A nanobody against a serine protease inhibitor from Moniliophthora roreri

The starting design is a nanobody of 113 residues, modelled against a serine protease inhibitor from the fungus Moniliophthora roreri. Nothing is measured in a lab: structures and effects alike are computed predictions.

Target sequence: MPLETGYYFIQNRKKYLGHSDEEPLLPQRVIVLPGGVEAPKWFVEKVDDNLYIIKIDDHPTAKIDDKVFAITVDRGKFDKWHIIDDERGGKNSYVITTEERYNGWVAPEEPEDQILCRPLIVGPSFPPFYPPNETFQFFRVDK

Starting nanobody: QVQLQESGGGLVQAGGSLRLSCAASGNTSVLVYAGWYRQAPGKEREFVAAIRPGGVTKYADSVKGRFTISRDNAKNTVYLQMNSLKPEDTAVYYCASLLDGYWGQGTQVTVSS

Co-folded model of the target and the binder:
Amino acid sequence: MPLETGYYFIQNRKKYLGHSDEEPLLPQRVIVLPGGVEAPKWFVEKVDDNLYIIKIDDHPTAKIDDKVFAITVDRGKFDKWHIIDDERGGKNSYVITTEERYNGWVAPEEPEDQILCRPLIVGPSFPPFYPPNETFQFFRVDK
Amino acid sequence: QVQLQESGGGLVQAGGSLRLSCAASGNTSVLVYAGWYRQAPGKEREFVAAIRPGGVTKYADSVKGRFTISRDNAKNTVYLQMNSLKPEDTAVYYCASLLDGYWGQGTQVTVSS
Repeated sequence: MPLETGYYFIQNRKKYLGHSDEEPLLPQRVIVLPGGVEAPKWFVEKVDDNLYIIKIDDHPTAKIDDKVFAITVDRGKFDKWHIIDDERGGKNSYVITTEERYNGWVAPEEPEDQILCRPLIVGPSFPPFYPPNETFQFFRVDK
Repeated sequence: QVQLQESGGGLVQAGGSLRLSCAASGNTSVLVYAGWYRQAPGKEREFVAAIRPGGVTKYADSVKGRFTISRDNAKNTVYLQMNSLKPEDTAVYYCASLLDGYWGQGTQVTVSS
């Protein structure tokens, strides 16, 4: 149910999330990795009820425009995220939204393209239905 | 804990109108994705209307053209304007936060013939 603080692999539609290889001080694009690539570990830190900091390589993530980046500069601005149960998707499935809930993580259709941060499509069934490109699976792992 | 509170229900003659309101307790954004549902006695709870960012709305076929969902972002409040009410609209109406799964206590709407 609610995520604990810890290390995770994160997937969308059975492909792992990671980041692009950018110049060291540039923000890194958060992307869906191609198949066969070693899964990177994400550090997910609970900071309040359903509110989290999501880090990769010790870099916290943020929305810049309509896209998700890992912020590489010390004391760079980053975002806190709501990580909310996707009940229809099973035990480890979630949607990820900005703190104000207006936008959420959306996986692109093309491999290796960047994770977007835009308003979610929410089917008004009970419990809600989400398109597969808006749901993310978190698998707890060792440090 | 977030609580949702509906108001504005009551007894009305067929053809009449009511406006329901839903407010969330605390300083929270839980109604950014919001919906109205209803449940008549002996029936399952059914979808009525939903609203999401950008003012995008969706309605059940049975209420299209008669009901309007809206949101006041400044007040963190969601409304359901119900016009041309029919006896079959009689139900307890529930407000819901679509993402977080919070429900209100419900407000009774009764439409007499």

Numbering runs sequentially along each chain, not by an antibody scheme. The nanobody sits mainly on two target loop segments, Glu99 to Tyr102 and Pro119 to Tyr130. CDR1 and CDR3 each reach both, CDR2 touches target Tyr102, Pro119 and Pro124, and the framework meets target Pro124 and Phe126. Each candidate is made from the best design so far and compared with it.

What does Val56Ile/Lys58Leu do in CDR2? The pair comes out ahead in the prediction and is carried forward. Neither side chain at position 56 touches the target steadily. Leu58 rests on target Pro124 as lysine did, and binder Tyr37 gains a hydrogen bond to the backbone of target Ser125. Leucine may suit the nonpolar proline ring better, but neither substitution is tested alone.

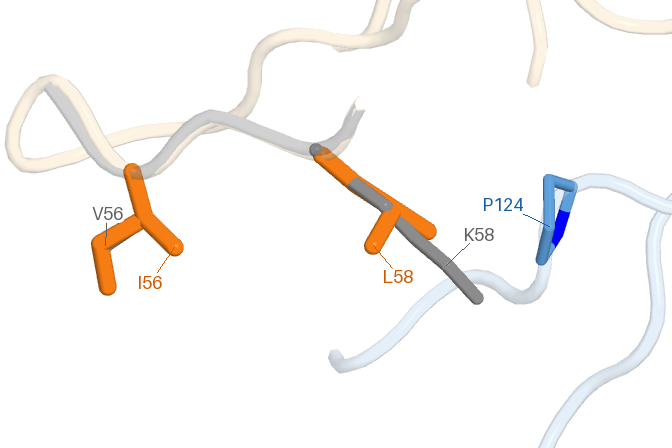
Val56Ile/Lys58Leu near target Pro124, with old side chains gray, new ones orange and target residues blue. The close-ups each come from a single predicted structure, whose polar contacts are dashed; the text follows the consensus of the predictions, so the two can differ.

How does Tyr33Asn fare in CDR1? It is a far poorer predicted binder. Tyr33 hydrogen-bonds to the backbone of target Tyr102 and Leu120 and lies against target Leu120 and Val122, linking both segments. With asparagine, no reliable binding arrangement emerges. The short amide probably cannot replace the ring's reach and nonpolar surface.

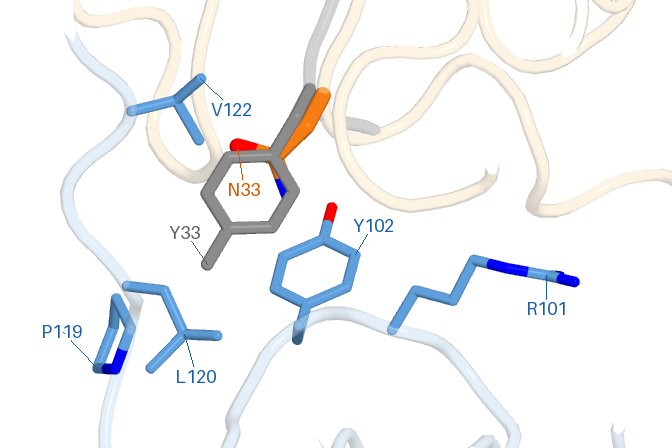
Tyr33Asn with target Arg101, Tyr102, Pro119, Leu120 and Val122.

What follows from Asp100Gln in CDR3? Predicted binding is sharply reduced. Binder Asp100 forms a salt bridge with target Arg101, while the glutamine variant has no dependable placement. Glutamine is polar but neutral, which suggests that the negative charge matters, though its extra length could also contribute.

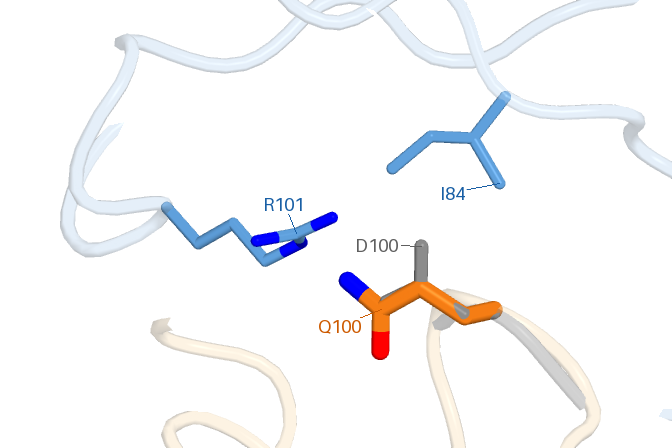
Asp100Gln laid onto the earlier design's pose, with target Ile84 and Arg101.

And Arg52Tyr, in CDR2? This candidate is superior by the score and becomes the best design so far. Arg52 hydrogen-bonds to the backbone of target Leu120. Tyr52 bonds instead to the backbone of target Val122 and also presses against that residue. A ring with a polar tip seems well matched to a stretch offering both nonpolar side chains and accessible backbone. The improvement comes even though binder Tyr37 loses its bond to target Ser125.

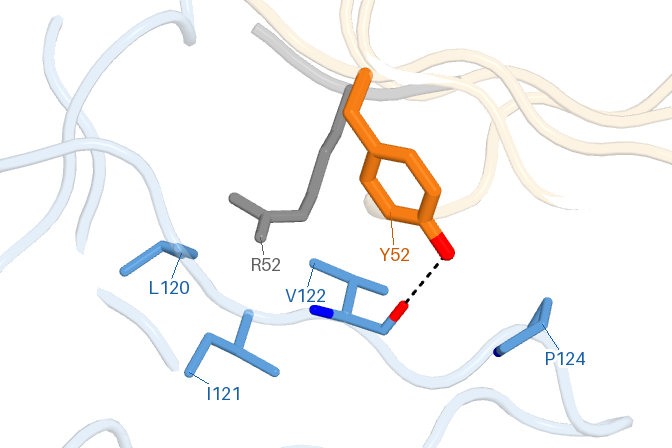
Arg52Tyr with target Leu120, Ile121, Val122 and Pro124.

What is the effect of Tyr52Phe/Leu98Ala, in CDR2 and CDR3? The pair is predicted to weaken binding greatly. Phe52 still lies against target Val122 but lacks the hydroxyl and loses the hydrogen bond. Leu98 also rests on that valine, whereas Ala98 only grazes it and target Pro128. A new backbone hydrogen bond from binder Leu99 to target Tyr130 does not compensate. Either substitution, or both, could be responsible.

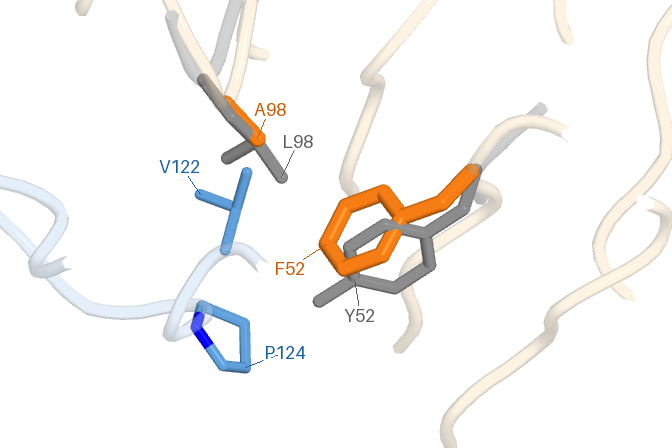
Tyr52Phe/Leu98Ala with target Val122 and Pro124.

Where does Val32Leu, in CDR1, land? It comes out far behind in the prediction. Both side chains sit against target Arg101 and Tyr102, so the differences lie elsewhere. Binder Tyr52 loses its packing against target Val122, and binder Pro53 leaves target Pro119. In the framework, Tyr37 and Arg45 gain contact with target Phe126, and Tyr37 bonds to target Ser125 again. The longer leucine may shift the nanobody at the expense of CDR2.

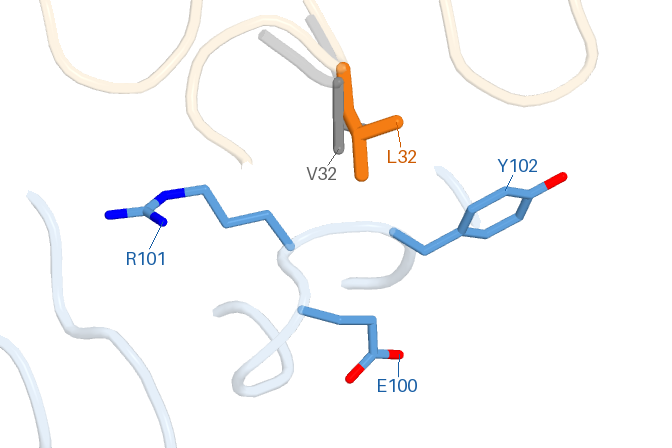
Val32Leu with target Glu100, Arg101 and Tyr102.

How does Ser29Gln, also in CDR1, compare? It is far inferior by the score. Ser29 nestles against target Glu100 and Arg101, hydrogen-bonding to the backbone of the first and to the second. Gln29 merely brushes these and target Tyr102, and binder Tyr52 again loses its packing against target Val122. Glutamine can form hydrogen bonds too, but is probably too long to place them here.

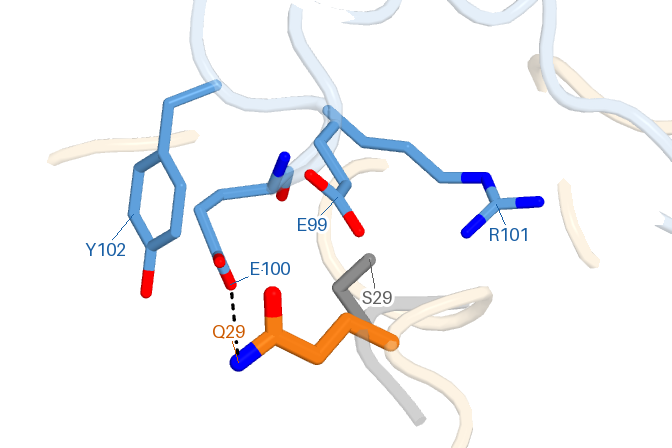
Ser29Gln with target Glu99, Glu100, Arg101 and Tyr102.

What happens with Leu99Gln in CDR3? Predicted binding falls steeply. Leu99 lies against target Val122 and Tyr130, and with glutamine the complex cannot be placed with confidence. The two side chains are similar in size, so the likely cost is putting a polar amide on a largely nonpolar patch.

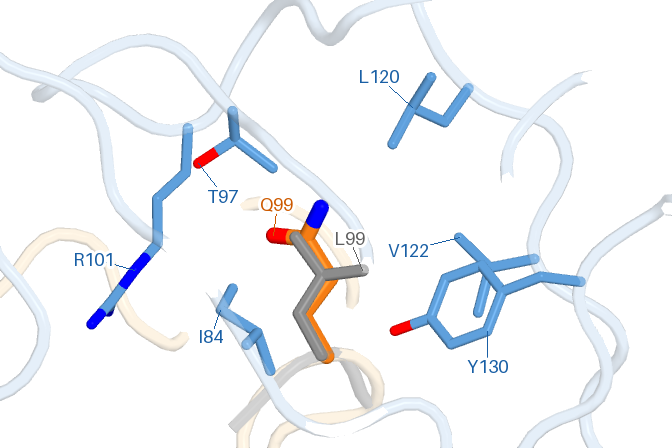
Leu99Gln with target Ile84, Thr97, Arg101, Leu120, Val122 and Tyr130.

What about Leu98Val, one position earlier? It is a better predicted binder, and the substitution is kept. Leu98 rests on target Val122, while Val98 only skims that residue and target Pro128. Binder Ser29 also loses its bond to the backbone of target Glu100. These contacts do not explain the gain. They do suggest that close packing from position 98 is dispensable, which shifts suspicion in Tyr52Phe/Leu98Ala toward the missing hydroxyl, although alanine may still be too small.

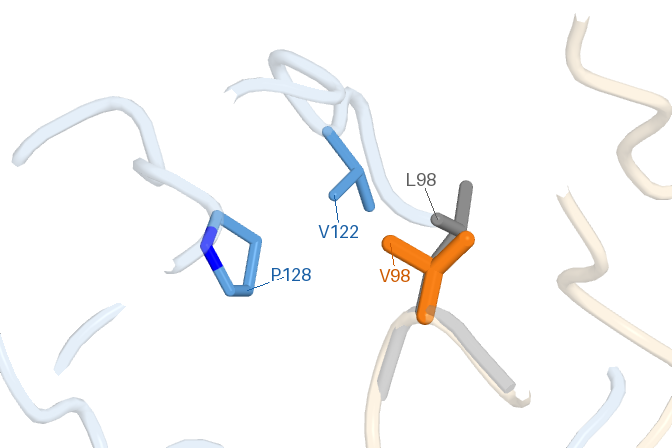
Leu98Val with target Val122 and Pro128.

What does Tyr52Lys/Ile56Val bring to CDR2? The pair is predicted to weaken binding severely, and no trustworthy complex is found. It removes the tyrosine that both bonds to and covers target Val122, along with an isoleucine that has no steady target contact. Since Val56 is tolerated in the starting design, the flexible, charged lysine is the likelier cause, though this candidate cannot separate the two.

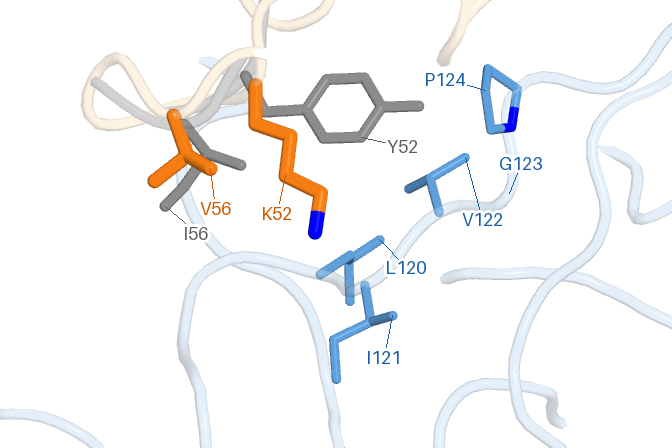
Tyr52Lys/Ile56Val laid onto the earlier design's pose, with target Leu120 through Pro124.

How does Tyr52Asn do by itself? It finishes well behind in the prediction, by a large margin. Asn52 hydrogen-bonds to the backbone of target Leu120, as arginine did, but gives up both of tyrosine's contacts with target Val122. Binder Pro53 leaves target Pro119, and binder Leu99 leaves target Val122. Binder Tyr37 trades its backbone bond at target Pro124 for one at Ser125 and meets target Phe126. A hydrogen bond alone apparently cannot stand in for tyrosine's combination of ring and hydroxyl.

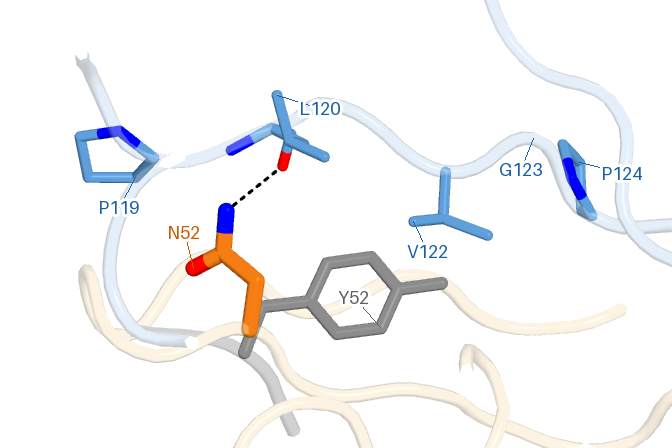
Tyr52Asn with target Pro119, Leu120, Val122, Gly123 and Pro124.

What comes of Ala50Pro, at the start of CDR2? It is inferior by the score. Ala50 lightly touches target Pro124, and Pro50 has no steady target contact. Binder Leu58 also loses target Pro124, while binder Tyr33 gains packing against target Tyr102. Proline restricts the backbone and lacks an amide hydrogen, so it may distort the part of the nanobody that supports Leu58.

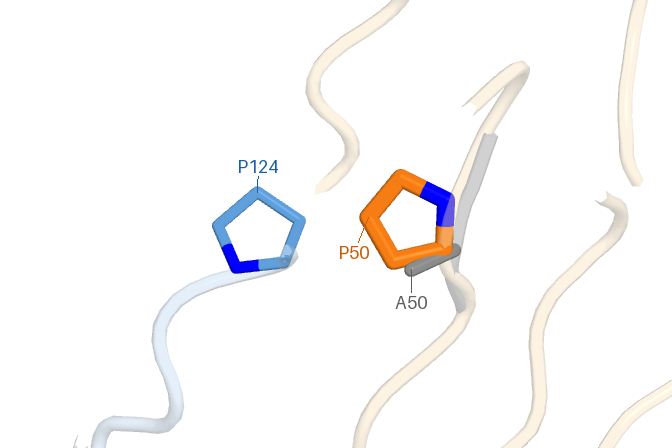
Ala50Pro with target Pro124.

How is Ser29Trp/Val32Asp received in CDR1? Predicted binding is greatly reduced. Trp29 lies against target Arg101 but loses serine's hydrogen bond to it and the contact with target Glu100. Where Val32 sits firmly against target Arg101 and Tyr102, Asp32 only brushes them and target Glu100, forming no salt bridge despite the nearby arginine. Binder Leu99 also loses a contact it has by now with target Ile84. Bulk at 29 and charge at 32 are both plausible causes.

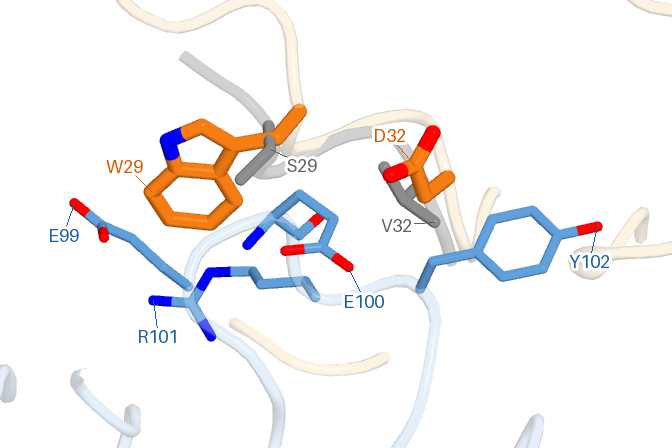
Ser29Trp/Val32Asp with target Glu99, Glu100, Arg101 and Tyr102.

What does Val32Ile/Tyr33Asn do in the same loop? This is a much poorer predicted binder, with no convincing arrangement on the target. It replaces the valine against target Arg101 and Tyr102 and the tyrosine linking the two segments. Tyr33Asn alone has a similar effect in an earlier design, so it could account for the result, and little is learned about isoleucine at 32.

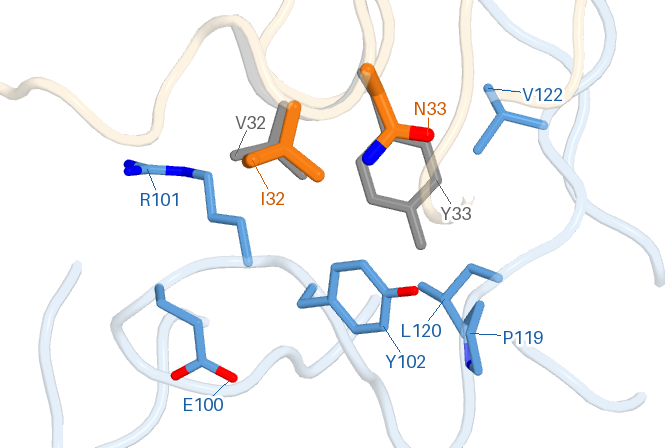
Val32Ile/Tyr33Asn with target Glu100, Arg101, Tyr102, Pro119, Leu120 and Val122.

What is the result of Leu99Tyr in CDR3? The candidate falls far behind in the prediction. Leu99 fits against target Ile84, Val122 and Tyr130, whereas the tyrosine variant has no reliable placement. Its rigid ring may be too large, or its hydroxyl unwelcome. Taken with Leu99Gln, this suggests a site that prefers a medium-sized, wholly nonpolar side chain.

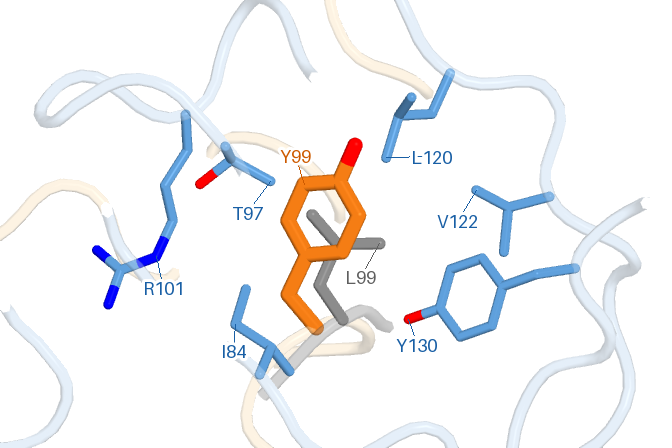
Leu99Tyr with target Ile84, Thr97, Arg101, Leu120, Val122 and Tyr130.

The best design overall carries Arg52Tyr/Val56Ile/Lys58Leu/Leu98Val. It is a far better predicted binder than the start, and its interface is modelled with confidence.

Final nanobody: QVQLQESGGGLVQAGGSLRLSCAASGNTSVLVYAGWYRQAPGKEREFVAAIYPGGITLYADSVKGRFTISRDNAKNTVYLQMNSLKPEDTAVYYCASVLDGYWGQGTQVTVSS

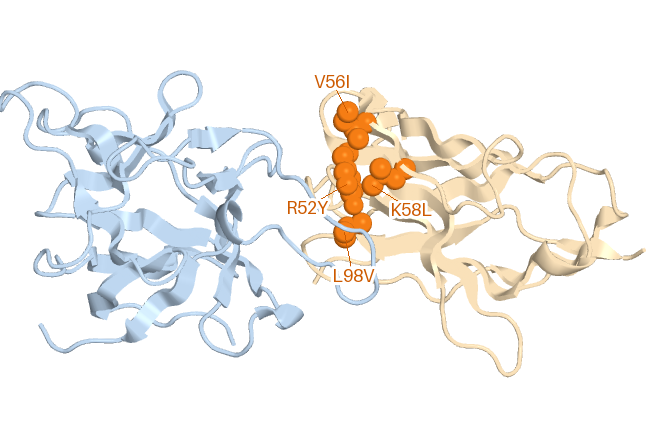
The whole final complex, with the target pale blue, the binder pale orange and side chains that differ from the start as orange spheres.

The predictions favor a binder that surrounds target Val122 with nonpolar surface while hydrogen-bonding to the nearby backbone. Tyrosines at binder positions 33 and 52 do both, and leucine at 99 covers target Ile84, Val122 and Tyr130. Around target Arg101, they favor a small serine at 29, a compact valine at 32 and a negatively charged aspartate at 100. Target Pro124 is met by binder Tyr37, Phe47 and Leu58, the last favored only in combination with Ile56. Binder Pro53 and Trp103 complete the interface, though like Tyr37 and Phe47 they are never varied. Valine is preferred to leucine at 98 for reasons the contacts leave open.

The predictions argue against replacing the tyrosine at 33 or 52 with a short polar residue, enlarging 29, putting leucine at 32 or proline at 50, introducing glutamine or tyrosine at 99, and swapping the charged aspartate at 100 for neutral glutamine.